Designing a minibinder against an Enterobacterales fimbrial protein

A binder for this fimbrial protein from Enterobacterales faces a mixed surface of strands, loops and a helix, where nonpolar side chains lie among charged ones. It has to cover the nonpolar groups without stripping water from polar groups that it cannot partner.

The target sequence is MMKTVLKATLITALITGPVLAADGNGKVQLSDLHFATAANGLQQIEGTGTNVSGGPVKTVIVKFNLLQNGAVIGNTAAMAENLEPGQQWKLQAPYDSITNKPDSFKVTELTVFNN

The starting binder, 92 residues long, is SNEEYKNKILEALDILLKAFAKPGEEYTVKYYKVEDGKKKEISEEEFDEIIDKIDPDEEPSFAASNFDDSGPISVYAQLPGGKLLKFFVKIN

Computed backbone of the complex, before any changes:
Amino acid sequence: MMKTVLKATLITALITGPVLAADGNGKVQLSDLHFATAANGLQQIEGTGTNVSGGPVKTVIVKFNLLQNGAVIGNTAAMAENLEPGQQWKLQAPYDSITNKPDSFKVTELTVFNN
Amino acid sequence: SNEEYKNKILEALDILLKAFAKPGEEYTVKYYKVEDGKKKEISEEEFDEIIDKIDPDEEPSFAASNFDDSGPISVYAQLPGGKLLKFFVKIN
């Protein structure tokens, strides 16, 4: 086990639940990802997405694993549409289980359609 | 129009549902609103009333979640004003 590589990957995934940036193949950048409570009272992953592709983006789907003590206990996803070049949007990925309390998350997929 | 807005929402939710659903799974649509973190099933008529009150120039946001392999898939539209409509599906 290479301590440098493992610590960087593991620490980012486990310790920094509120902030983990991901880059969707150079087209969409995610930043400031963290747990929050939505205005409707549901728990959610919240953050900022940015279209950095240089062209319009028709659809973005971001999928997350929800983790509790390192185990996947569920997933959530967020979607955005019709992003101009450079446009930002507020990412919101609610989940509606009170009995499942994740303590961290990991982006598992970032899918971008129609430049 | 608000009918076009409703159809846009339903199409976006179908895209998300298909991204989560396994091929060949059957589903039915149910409508919910969410208040204070609690969902309440509502009729299609109440859903339409909520849609009719929305400024169609405001963009909804969309999400989906699943909390186990055999459990329901929840697909959401977050509407202006913080209301959330949940569709849900799985027949097993």

All structures and binding effects here are computed rather than measured.

1. Asn66Gly and Gln78Phe alter strands 3 and 4 of the binder. Asn66 pairs its backbone with target Asn75, and Gln78 hydrogen-bonds to target Gln92. For predicted binding, the pair is detrimental. The model finds no reliable placement, so a looser strand and a lost hydrogen bond are only possible causes.

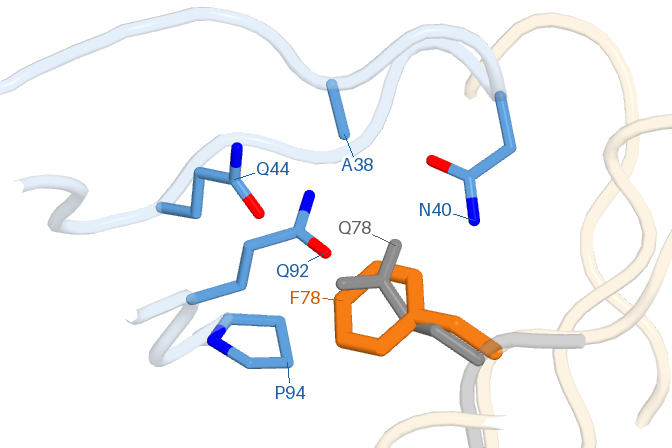
Gln78Phe, with the old side chain gray, the new one orange, and target residues including Gln44 and Gln92 blue. Here and below, any dashes link polar atoms that lie close in one sampled model; the text goes by what most predictions agree on, which may be fewer bonds.

2. Ala12Ile in helix 1 and Phe62Ala in strand 3 replace two residues that rest on target Met79, with Phe62 also pairing with its backbone. The modelled variant seems a weaker binder. Its position is uncertain, and either crowding by isoleucine or loss of the ring could be responsible.

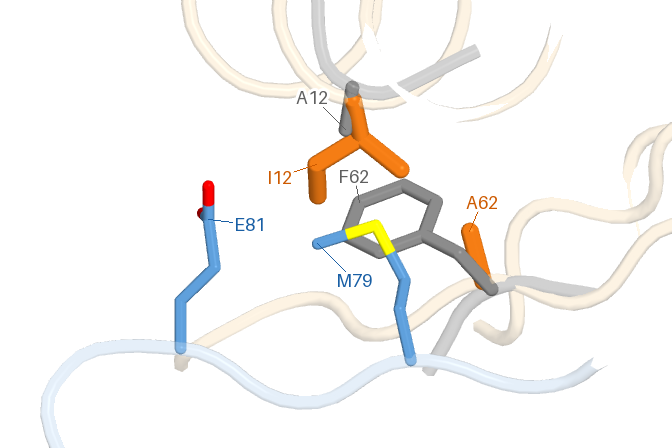
Phe62Ala and Ala12Ile beside target Met79 and Glu81.

3. Ala12Leu alone enlarges the same helix residue against target Met79. Applied to the starting design, it is predicted to disfavor binding. No dependable complex emerges, but the result suggests that this position has little room for a larger side chain.

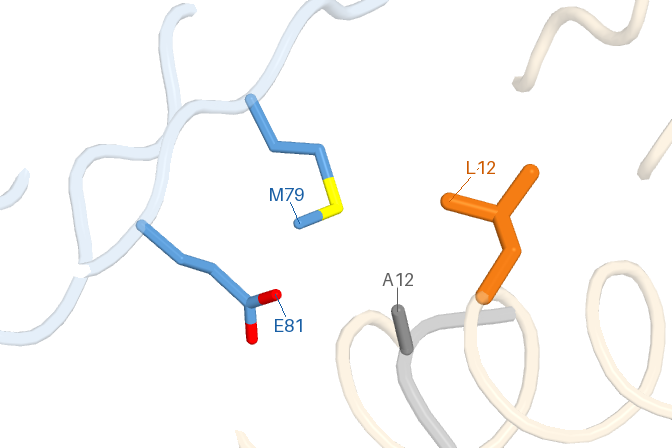
Ala12Leu beside target Met79 and Glu81.

4. Lys8Ile and Leu16Phe both lie in helix 1, where Lys8 grazes target Glu81 and Leu16 meets target Met79. The variant is expected to bind less tightly. Its contacts are unresolved, though the added ring may crowd the methionine.

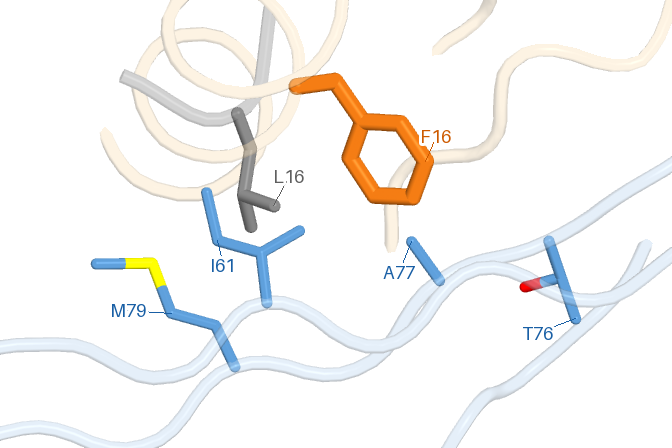
Leu16Phe near target Ile61, Ala77 and Met79.

5. Leu16Pro and Asn66Gln change the leucine on target Met79 and the strand residue paired with target Asn75. Binding drops, according to the model. There is again no trustworthy pose; proline, which lacks the amide hydrogen a helix uses, is a plausible cause.

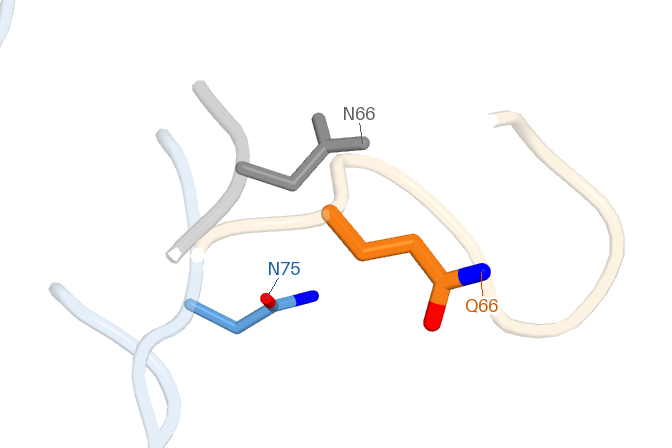
Asn66Gln beside target Asn75.

6. Lys86Asp reverses a strand 5 charge that forms a salt bridge with target Asp96. As far as predicted binding goes, the replacement is beneficial, and this variant becomes the current lead. Asp86 has no lasting target contact, so the contacts do not explain the gain.

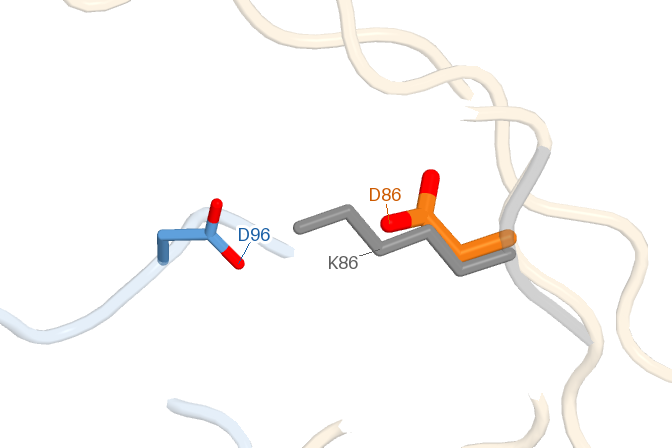
Lys86Asp with target Asp96.

7. Asn66Gln returns alongside Asp68Gly. Asn66 pairs with target Asn75, while Asp68, in the loop after strand 3, has no stable target partner. The modelled variant appears a far stronger binder and becomes the current lead. Gln66 keeps the backbone pairing, and Gly68 brushes target Ile73 and Gly74. Binder Leu10 and Asp14 now meet Leu6 and Leu10 of the target helix, although binder Lys6 nears the like-charged target Lys3 and binder Tyr76 loses its hydrogen bond to target Asp96. Glycine may let the loop settle closer, but neither replacement is tested alone.

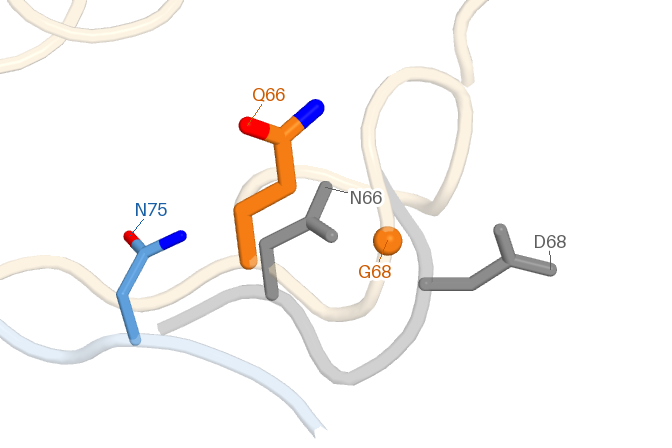
Asn66Gln and Asp68Gly with target Asn75, the old binder laid onto the new pose.

8. Lys8Arg and Ala19Val enlarge two helix 1 residues. Lys8 only skims target Glu81 and Asn82, as Ala19 does target Lys63. Together they favor computed binding, and both join the current lead. Arg8 forms a salt bridge with target Glu81, and Val19 fits against target Ile61 and Lys63. Either may help by closing a small gap.

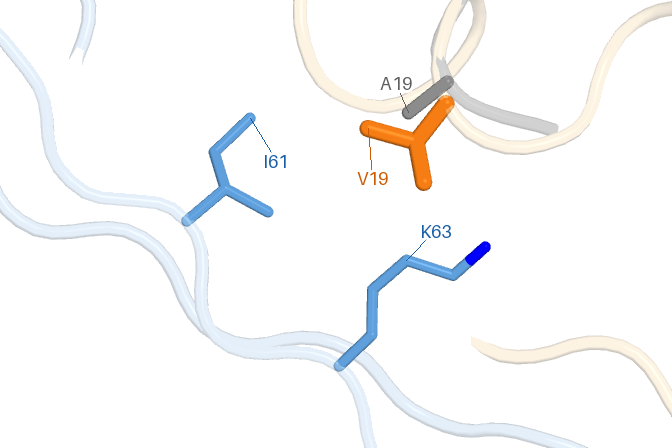
Ala19Val beside target Ile61 and Lys63.

9. Glu35Ile alters a strand 1 residue in light contact with target Asn40, and Ile51Met a helix 2 residue with no steady target partner. The variant is predicted to bind less tightly than the current lead. Neither site gains a contact, while packing on target Leu6, Leu10 and Pro94 is lost elsewhere in the binder, suggesting an indirect effect.

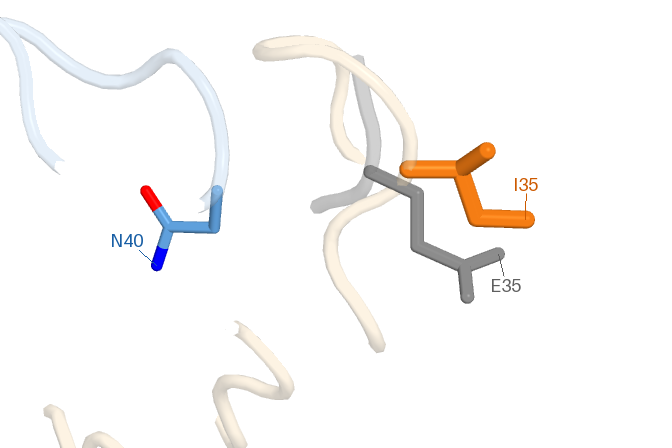
Glu35Ile beside target Asn40.

10. Asp14Tyr changes a helix 1 residue lying on target Leu10, and Tyr76His changes strand 4. In the current lead, Tyr76 covers target Pro94 and Tyr95 and hydrogen-bonds to the backbone of target Asp96. Modelled binding falls. Tyr14 meets target Ile11 instead, and His76 keeps the packing without the hydrogen bond. Histidine's shorter reach may matter, as may contacts lost along the target helix.

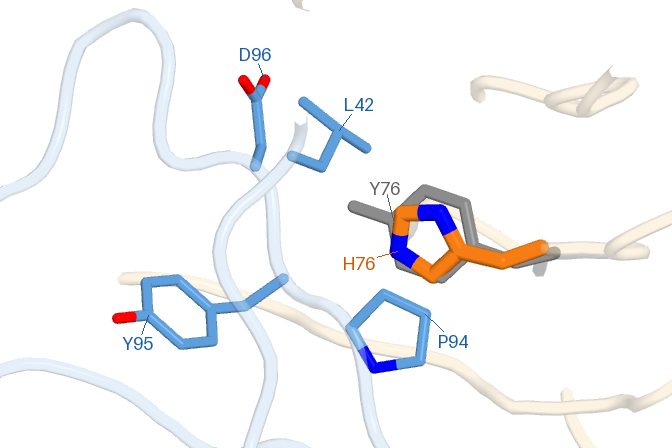
Tyr76His near target Pro94, Tyr95 and Asp96.

11. Leu10Trp in helix 1 and Tyr31Arg in strand 1 replace residues facing the target helix, the leucine at its Lys3 and Leu6 and the tyrosine at its Lys7. For predicted binding, this round is neutral, and the current lead stays. Neither new side chain holds a target contact, which suggests that the old contacts contribute little.

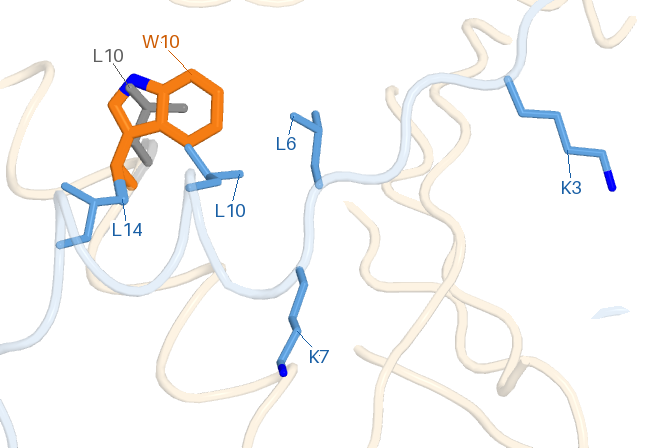
Binder Leu10Trp near target Lys3, Leu6 and Lys7.

12. Lys18Asn shortens a helix 1 residue touching target Ile15, and Tyr76Asn removes the ring over target Pro94 and Tyr95. The modelled variant looks a far weaker binder. The pose shifts, with Asn18 meeting target Ile11 and Asn76 scarcely reaching Pro94. Lost aromatic packing is a likely contributor, though the two replacements are not separated.

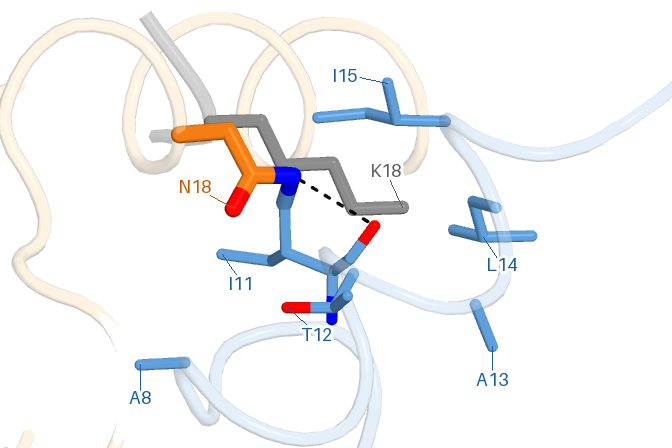
Lys18Asn near target Ile11 and Ile15.

13. Asp14Ile changes the residue on target Leu10. Phe67Val trims a strand 3 ring nestled among target Leu66, Ile73, Gly74, Tyr95, Asp96 and Asn100. Applied to the current lead, they disfavor predicted binding. Ile14 keeps no stable contact, Val67 only grazes target Ile73, Gly74 and Thr99, and salt bridges to target Lys3 and Lys7 disappear. Valine is probably too small for this hollow.

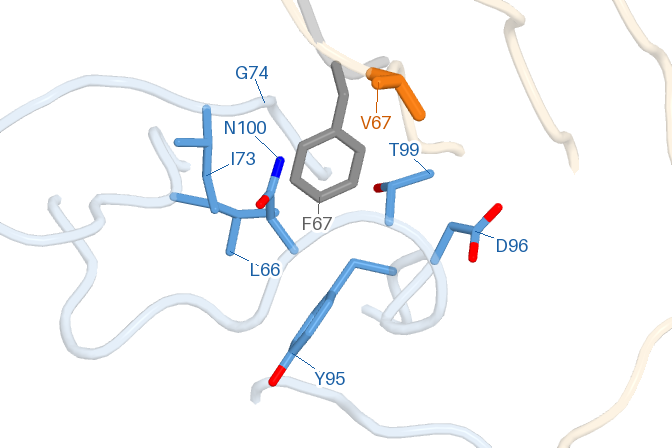
Phe67Val among target Leu66, Ile73, Tyr95 and Asn100.

14. Tyr76Ile replaces the ring on target Pro94 and Tyr95, while Leu84Val shortens a strand 5 residue spanning target Asn40, Leu42 and Pro94. The variant is expected to bind far less tightly. Ile76 retains only Pro94, Val84 retains only Asn40, and the binder shifts. Nonpolar character alone seems insufficient here without the reach to cover the patch.

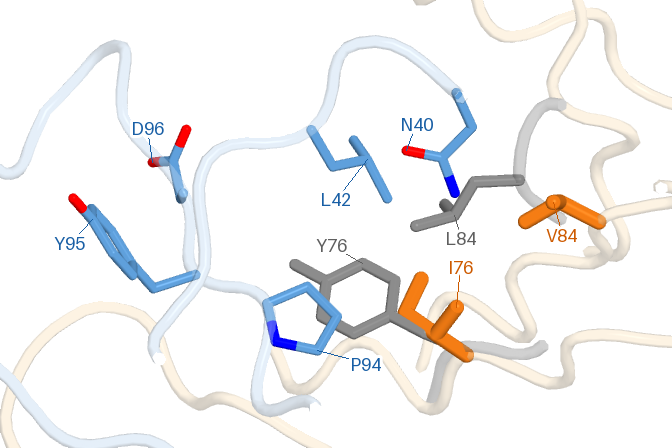
Tyr76Ile and Leu84Val near target Asn40, Leu42, Pro94 and Tyr95.

15. Arg8Leu and Phe20Val alter helix 1, where Arg8 bridges to target Glu81 and Phe20 lies across target Lys63, Asn75, Thr76 and Ala77. Computed binding drops sharply. Leu8 has no steady partner, and Val20 just reaches Asn75 and Ala77. Losing the charge pair and the broad ring contact may both contribute.

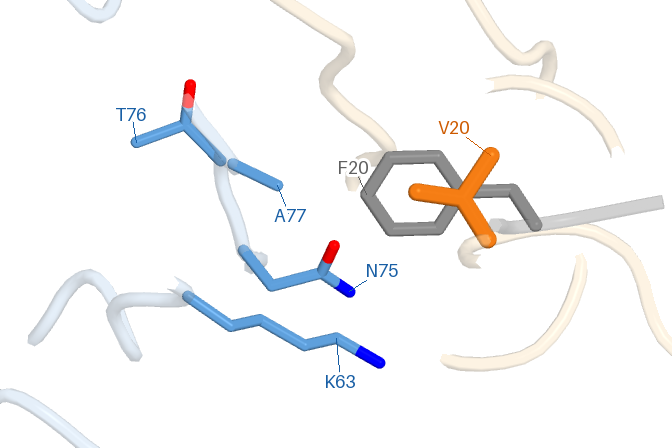
Phe20Val near target Lys63, Asn75, Thr76 and Ala77.

16. Lys6Arg changes the helix 1 charge near target Lys3, and Phe62Leu the strand 3 ring on target Met79. The pair is detrimental to predicted binding. Arg6 makes no lasting contact, while Leu62 keeps both backbone pairing and packing with Met79. New packing appears at target Gln92 and Asp96, but binder Glu44 and Asp48 lose their salt bridges to target Lys7, so the cost may be indirect.

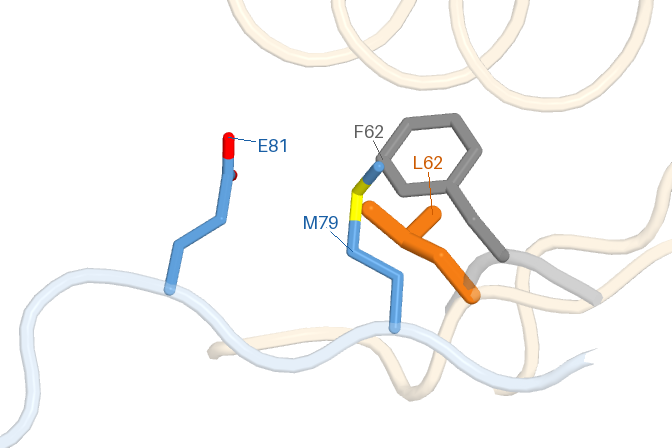
Phe62Leu beside target Met79 and Glu81.

The best design is the lead from round 8, carrying Lys8Arg, Ala19Val, Asn66Gln, Asp68Gly and Lys86Asp. Its interface is confidently modelled, and it is predicted to bind far better than the start.

Its sequence is SNEEYKNRILEALDILLKVFAKPGEEYTVKYYKVEDGKKKEISEEEFDEIIDKIDPDEEPSFAASQFGDSGPISVYAQLPGGKLLDFFVKIN

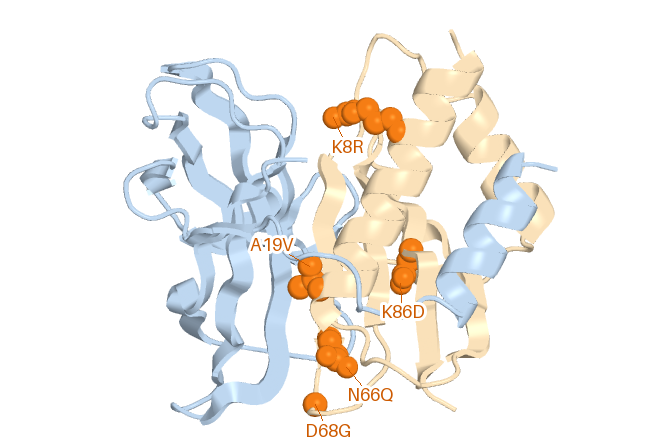
The final complex, with the target pale blue, the binder pale orange, and side chains that differ from the start as orange spheres.

The predictions favor a binder whose strand 3 and following loop pair backbones with the target, joining binder positions 62, 64, 66 and 68 to target Met79, Ala77, Asn75 and Ile73. Gln66 with Gly68 suits this arrangement. Aromatic side chains surround it: binder Phe20 near target Ala77, Phe62 on Met79, Phe67 between Leu66 and Tyr95, and Tyr76 over Pro94. The evidence for each ring comes from paired replacements.

The predictions also favor binder Arg8 opposite target Glu81 together with a compact nonpolar Val19, and aspartate over lysine at binder position 86. The best design keeps acidic helix 2 residues facing target Lys3 and Lys7, while binder positions 10 and 31 appear tolerant. The changes to avoid in the binder are added bulk at Ala12, probably a ring or proline at Leu16, and smaller side chains in place of those four aromatics.